Scientist: The target is a DUF2531 family protein from Shewanella: MGNSLLKAGLWCFAIGLGLWGSPCLAERLRAPDFVPCGRDQLTSWQGEVFNYHRSETQLAFGVRTVDGTLEHLDIAYTLEQMRLNGGLFTLPDWKRLELSPGMLKPSVQVRVWRCDNAGAISFMIDWLE

The starting design is a nanobody: QVQLVESGGGVVQPGRSLRLSCAASGFTFSDNFMGWYRQAPGKQRELVASIFRGTPNLYYADSVKGRFTISRDNSKNTMYLQMNSLKPEDTAVYYCAKLTPRGSVDDVDVWGQGTQVTVSS

The predicted pose of the binder on its target:
Amino acid sequence: MGNSLLKAGLWCFAIGLGLWGSPCLAERLRAPDFVPCGRDQLTSWQGEVFNYHRSETQLAFGVRTVDGTLEHLDIAYTLEQMRLNGGLFTLPDWKRLELSPGMLKPSVQVRVWRCDNAGAISFMIDWLE
Amino acid sequence: QVQLVESGGGVVQPGRSLRLSCAASGFTFSDNFMGWYRQAPGKQRELVASIFRGTPNLYYADSVKGRFTISRDNSKNTMYLQMNSLKPEDTAVYYCAKLTPRGSVDDVDVWGQGTQVTVSS
């Protein structure tokens, strides 16, 4: 069982180039501006959330990605790591995402951006309504 | 020092039930993503169900939804898998696992030894 890899999922960004073929490659051409590392240090995945837990200082959940893989994280978080539909995230925005404190709405998805800067792992988390 | 010990496997007829147990030592379940995996002959291990802090929206593989239930007893530091309406395709070695905090489901920190479940007539 030594084959666990954090694969860059084939996440596609449409960039409007009009290219025939794989839309998935077009979506991988550009990371959002809020991501603080280069593409060779970056992986991401997007999908449905399960096992969601949030307190004032801890955020944990699993993601069933659109590619059918399963990813998870359990981190100490700050609001600076959060985005809402790619934009600014503020403390009241949890009420938009949650049915009640710590219970995420079923319609909400997540995009997780993982940066590996010489072994220093950081995350940016984009909540998608 | 961190150990996971599975029990409750056996040979049963289709349609019957089994309950698997996973006893942990050296850590507490409530602080970690925990899961049940299985490996059928000739197949890769797959995550069957997972639990974290008794959170809602537990994970179940599509093939077991409605038939299997994951649960835990924090006072005994033990996780369970209740397996109802067992089918021959559920035949596998079942593993309890502690997942790493920041990885895929294939990036497991600690595996149990496994317990065999065989469903045959």

How does it sit?

Colleague: Both the complexes and their binding outcomes are computed predictions, not measurements. With each chain numbered sequentially, the binder's CDR2 lies along target residues Val49 to His53, while CDR3 pairs with the target strand from Leu70 to Asp74. Phe33 of CDR1 rests between these stretches.

Scientist: What does Leu99Ser do in CDR3?

Colleague: Leu99 rests against target His72. The candidate underperforms in silico and has no reliable placement. Serine is probably too small and polar to cover that ring.

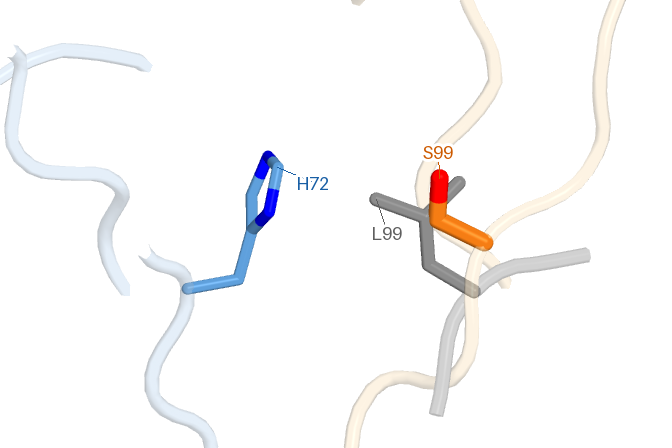
Leu99Ser beside target His72, with the old side chain gray, the new one orange and target residues blue. These views use one predicted model apiece and draw its polar contacts as dashes; a bond that most other predictions lack is treated as absent in the text.

Scientist: And Asp106Tyr?

Colleague: Asp106, also in CDR3, makes no consistent target contact. Predicted affinity decreases, and the pose becomes uncertain. The contacts don't explain why.

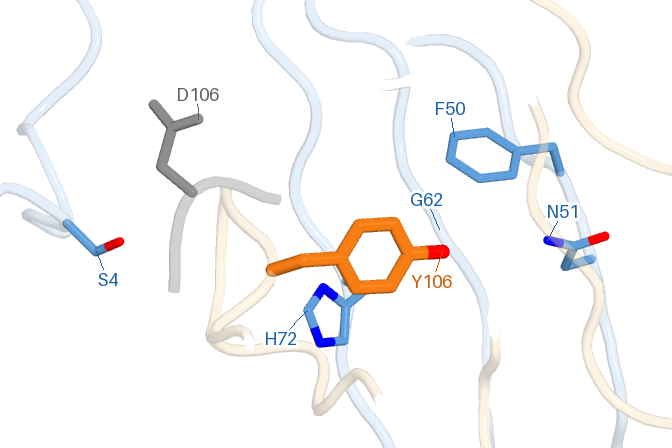
Asp106Tyr overlaid on the earlier pose, near target Phe50, Asn51 and His72.

Scientist: What about Asn57Tyr in CDR2?

Colleague: Asn57 hydrogen-bonds to the backbone of target Val49, touches target Phe50 and pairs backbones with target Asn51. The candidate comes out far behind in the prediction, with no dependable pose. Tyrosine likely cannot fit where the short amide makes its bond.

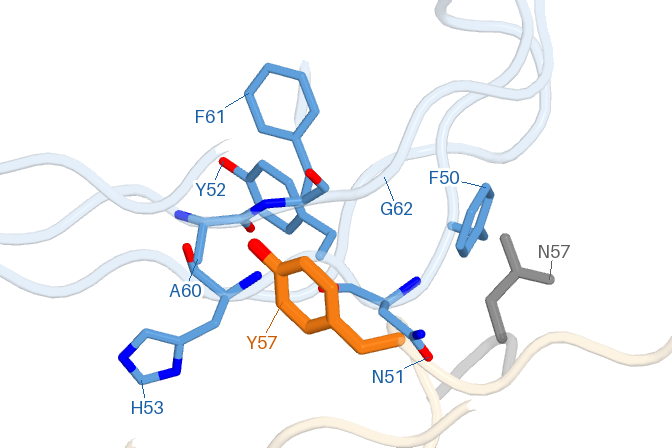
Asn57Tyr overlaid on the earlier pose, near target Phe50, Asn51 and Tyr52.

Scientist: How does Gly103Asn fare?

Colleague: Gly103 in CDR3 pairs backbones with target His72. This candidate is expected to be a weaker binder. Its placement is unclear, but such close pairing may leave little room for a side chain.

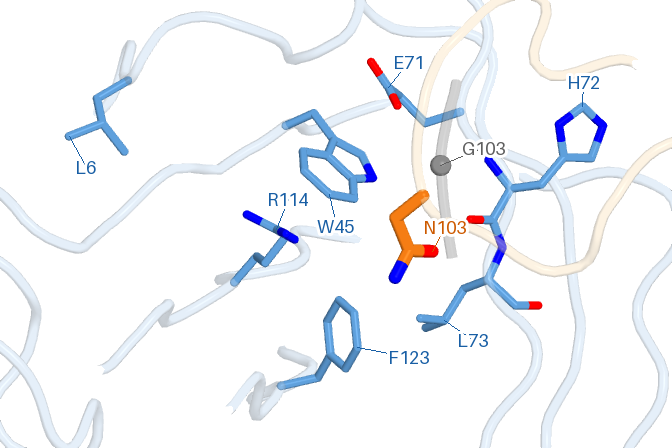
Gly103Asn with target Glu71, His72 and Leu73.

Scientist: And Pro56Asn?

Colleague: Pro56 in CDR2 only grazes target Asn51, Tyr52 and Met103. The candidate outperforms the start in silico and becomes the current lead. Asn56 merely brushes target Met103, but binder Phe33 and Arg102 now reach target Leu73, and Arg102 bonds to the backbone of target Asp74. Some packing on target Asn51 and Tyr52 is lost. Removing proline's constraint may let the loops settle differently.

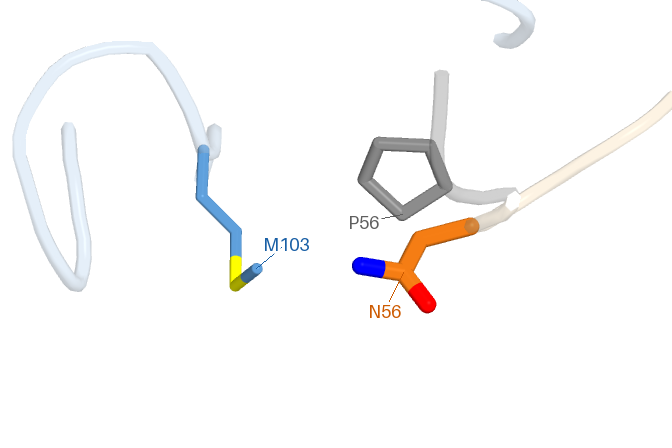
Pro56Asn beside target Met103.

Scientist: What happens with Phe33Trp + Phe52Leu + Pro101Asn?

Colleague: Phe33 contacts target Ala60, Phe61, His72 and Leu73; Phe52 in CDR2 covers target Asn51, His53 and Ala60; Pro101 in CDR3 pairs backbones with target Asp74. Predicted affinity decreases sharply. Trp33 gains target Asn51 but loses Ala60 and Leu73, Leu52 hardly reaches the target, and Asn101 keeps the backbone bond. Poorer packing may outweigh a new salt bridge from binder Arg53 to target Asp74, though no single replacement can be blamed.

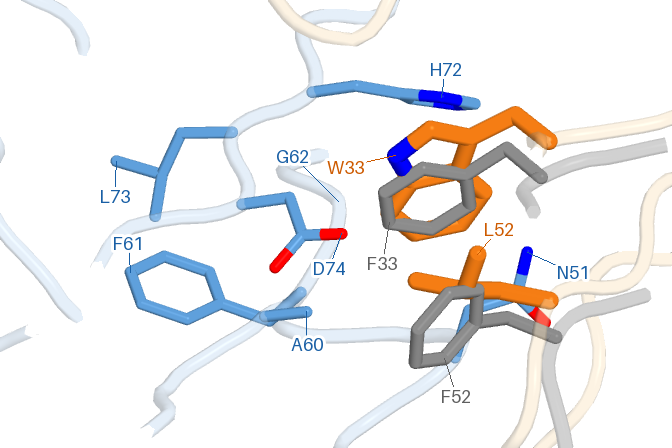
Phe33Trp and Phe52Leu with target Ala60, Phe61 and His72.

Scientist: And Phe33Met + Ile51Leu + Arg102Val?

Colleague: Phe33 has those same contacts, Ile51 in CDR2 skims target Asn51, and Arg102 in CDR3 lies on target Leu73 and Phe123 while bonding to target Asp74. The candidate comes out ahead in the prediction, and all three replacements carry forward. Met33 meets target His72, Leu73 and Asp74, while binder Phe52 shifts onto target Phe61 and His72. Val102 loses the hydrogen bond but keeps the nonpolar contacts. The hydrophobic surfaces may fit better together.

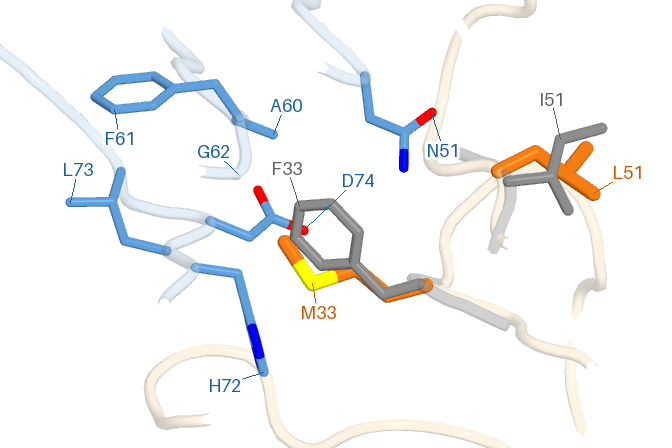
Phe33Met and Ile51Leu with target Asn51, His72, Leu73 and Asp74.

Scientist: What about Asn57Ser + Tyr59Pro + Ser104Thr?

Colleague: Asn57 bonds to target Val49 and Asn51. Nearby, Tyr59 covers target Phe50 and Leu70, and its backbone bonds to target Asn51. Ser104 in CDR3 brushes target Leu70 through His72. The candidate underperforms heavily in silico and cannot be placed reliably. Serine may fall short of asparagine's reach, and proline lacks both an aromatic ring and a backbone NH.

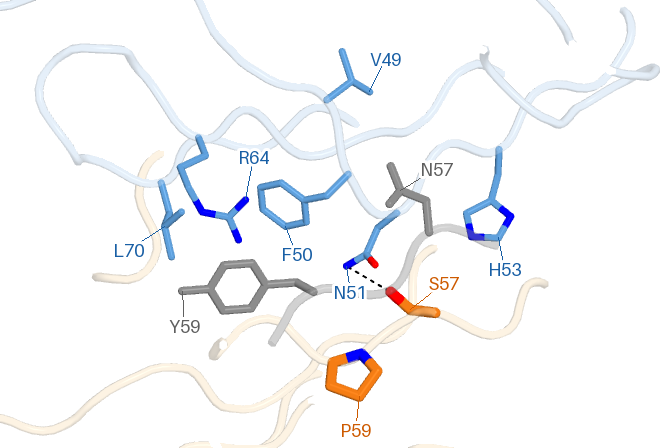
Tyr59Pro and Asn57Ser with target Val49, Phe50, Asn51 and Leu70.

Scientist: What does Thr100Ala do?

Colleague: Thr100 in CDR3 bonds through its backbone to target His72. The candidate is expected to be a much weaker binder. That bond survives, and binder Ser104 gains one to target Glu71, so the contacts don't explain it. Threonine might help shape the loop.

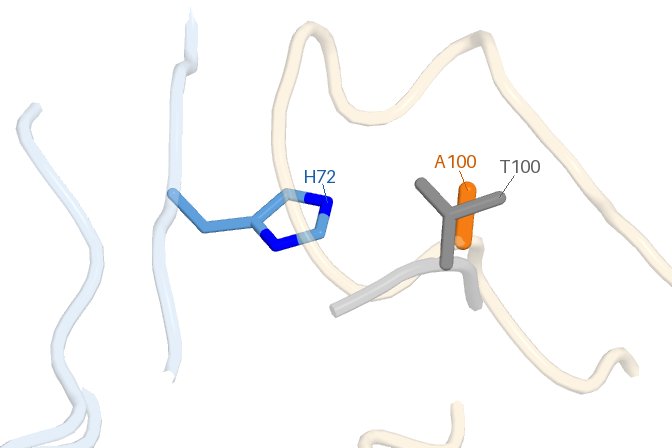
Thr100Ala beside target His72.

Scientist: And Val102Arg alone?

Colleague: Val102 sits on target Leu73 and Phe123. Predicted affinity decreases greatly. Arginine still touches both, but binder Met33 loses target Leu73 and Asp74, and binder Phe52 loses target His72. Compact valine probably suits this hydrophobic patch and lets the neighboring contacts close up.

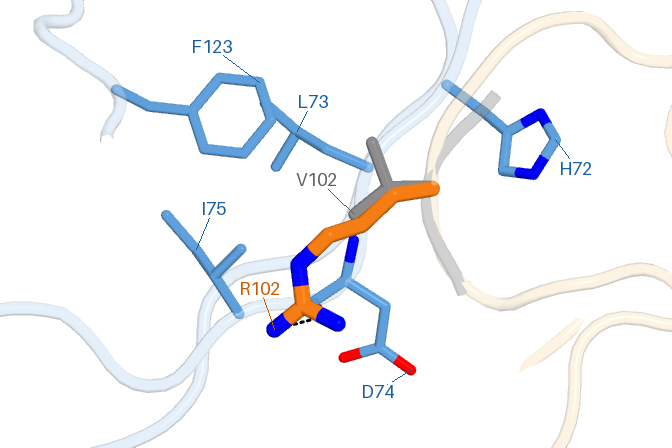
Val102Arg with target Leu73, Asp74 and Phe123.

Scientist: How about Asn56Ser + Asn57Ser + Val102Arg?

Colleague: Asn56 lightly touches the target loops around Tyr52 and Met103, Asn57 holds target Val49 and Asn51, and Val102 covers the hydrophobic patch. The candidate comes out far behind in the prediction, its pose unresolved. Arg102 could account for that, so the serines' effects are unknown.

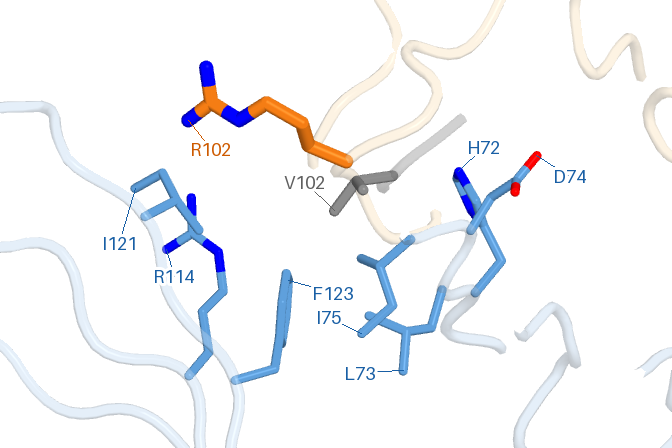
Val102Arg with target Leu73, Ile121 and Phe123.

Scientist: And Asp31Leu + Phe52Leu + Tyr59Leu?

Colleague: Asp31 in CDR1 grazes target Asp74, Phe52 contacts target Asn51, Phe61 and His72, and Tyr59 covers target Phe50 and Leu70. Predicted affinity decreases steeply, and no clear pose emerges. Leucines may be poor substitutes for the broad aromatic faces, though the effects cannot be separated.

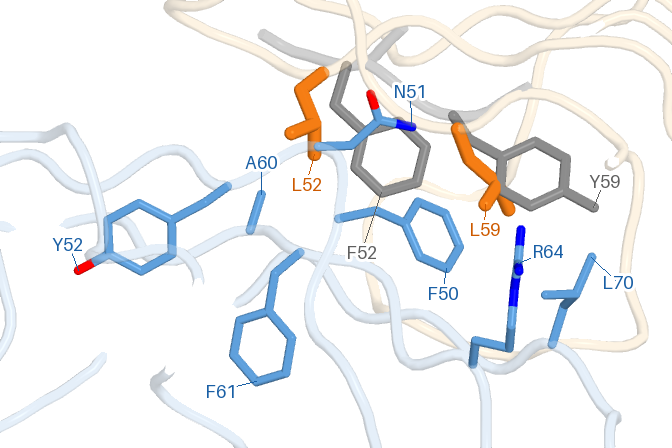
Phe52Leu and Tyr59Leu overlaid on the earlier pose, near target Phe50, Phe61 and Leu70.

Scientist: What about Leu51Ile + Asn57Ser + Val102Arg?

Colleague: Leu51 skims target Asn51, Asn57 bonds to the target backbone, and Val102 meets target Leu73 and Phe123. The candidate underperforms badly in silico, with an uncertain placement. Arginine and the missing amide are plausible causes.

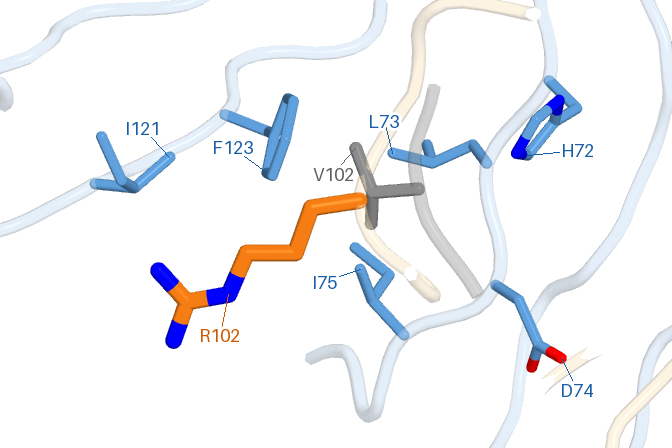
Val102Arg with target Leu73, Ile75 and Phe123.

Scientist: And Thr100Asn + Val102Arg + Val105Tyr?

Colleague: Within CDR3, Thr100 bonds to target His72, Val102 covers its patch, and Val105 packs and pairs backbones with target Leu70. This is expected to be a far weaker binder. Tyr105 spreads over target Phe50 and Leu70 through His72 and bonds to target Asn51, but loses the backbone pairing. Asn100 and Arg102 make no stable contact. Extra side-chain contacts apparently cannot make up for a loosened loop.

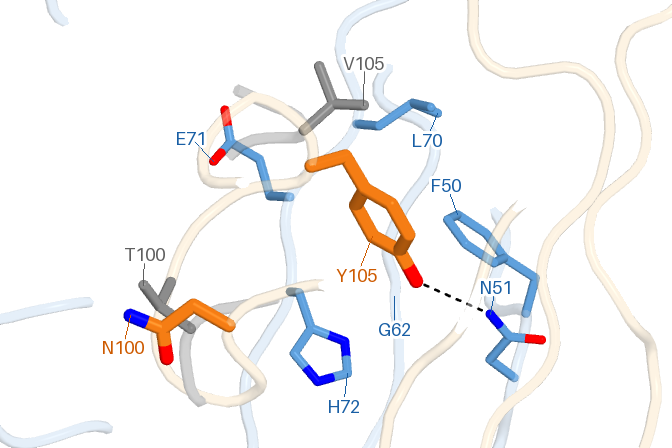
Val105Tyr and Thr100Asn with target Phe50, Asn51, Leu70 and His72.

Scientist: What does Leu51Ile do alone?

Colleague: Leu51 has only that glancing contact with target Asn51. Predicted affinity increases, making this the current lead. Ile51 touches just as lightly, and binder Met33 loses target Leu73, so the contacts offer no explanation. Beta-branched isoleucine may better support the base of CDR2.

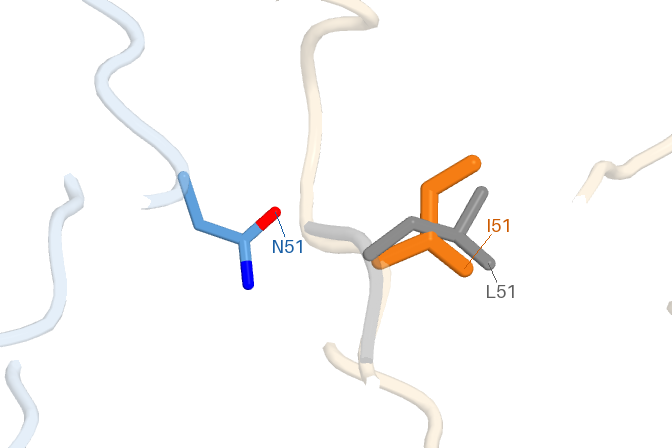
Leu51Ile beside target Asn51.

Scientist: And Thr100Gly + Pro101Ser + Val102Gly?

Colleague: Thr100 and Pro101 bond through their backbones to target His72 and Asp74, respectively, and Val102 rests on target Leu73 and Phe123. The candidate comes out far behind in the prediction. Ser101 keeps its bond, but both glycines scarcely meet the target. Lost packing and a floppier loop are likely reasons.

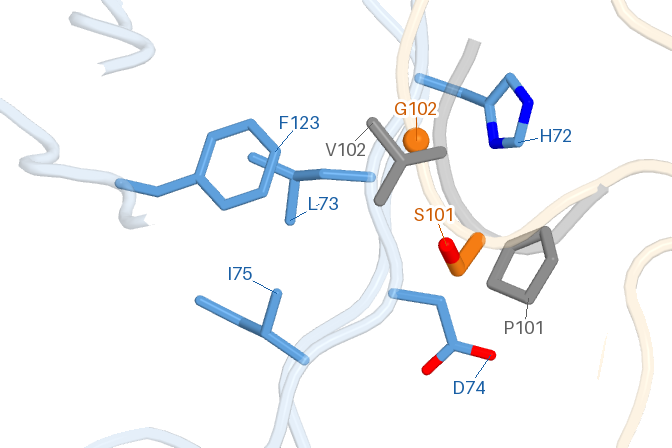
Val102Gly and Pro101Ser with target Leu73, Asp74 and Phe123.

Scientist: How does Gly54Arg + Asn57Tyr + Gly103Lys fare?

Colleague: Gly54 in CDR2 brushes target His53, Asn57 engages target Val49 through Asn51, and Gly103 bonds to target His72. The candidate underperforms severely in silico and lacks a trustworthy pose. Bulky side chains may obstruct backbone pairing in both loops.

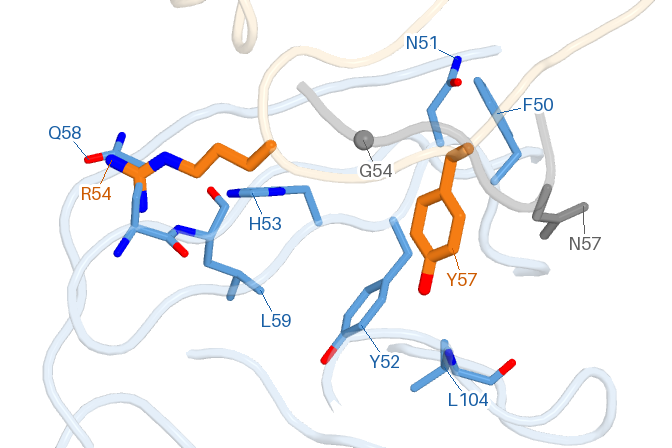
Asn57Tyr and Gly54Arg overlaid on the earlier pose, near target Phe50, Asn51 and His53.

Scientist: Which design ranks highest overall?

Colleague: The one carrying Phe33Met + Pro56Asn + Arg102Val, with Ile51 restored. It has a confidently modeled interface and is expected to be a much stronger binder than the start: QVQLVESGGGVVQPGRSLRLSCAASGFTFSDNMMGWYRQAPGKQRELVASIFRGTNNLYYADSVKGRFTISRDNSKNTMYLQMNSLKPEDTAVYYCAKLTPVGSVDDVDVWGQGTQVTVSS

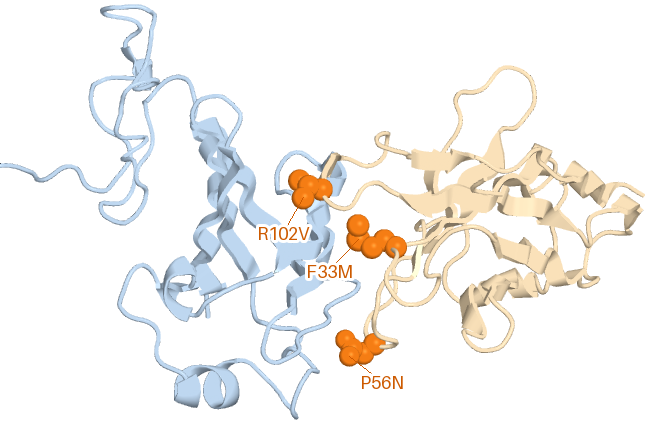
The final complex, with the target pale blue, the binder pale orange and side chains differing from the start as orange spheres.

Scientist: So what does this target want from a binder?

Colleague: The predictions favor backbone pairing in two places. In CDR2, that calls for the short amide of Asn57 against target Val49 through Asn51. In CDR3, Pro101, tiny Gly103 and Val105 follow the target strand from Asp74 back to Leu70, with threonine preferred at binder position 100.

Around those bonds, they favor nonpolar packing: compact Val102 on target Leu73 and Phe123, Leu99 and Met33 on target His72, aromatic Phe52 on target Phe61 and His72, and aromatic Tyr59 on target Phe50 and Leu70. Evidence for Met33 and the aromatics comes only from contacts and combined replacements. Asn56 and Ile51 are preferred despite little direct contact.

They disfavor bulk at binder positions 57 and 103, arginine at 102, tyrosine at 106, and trimming the side chains at 99 and 100.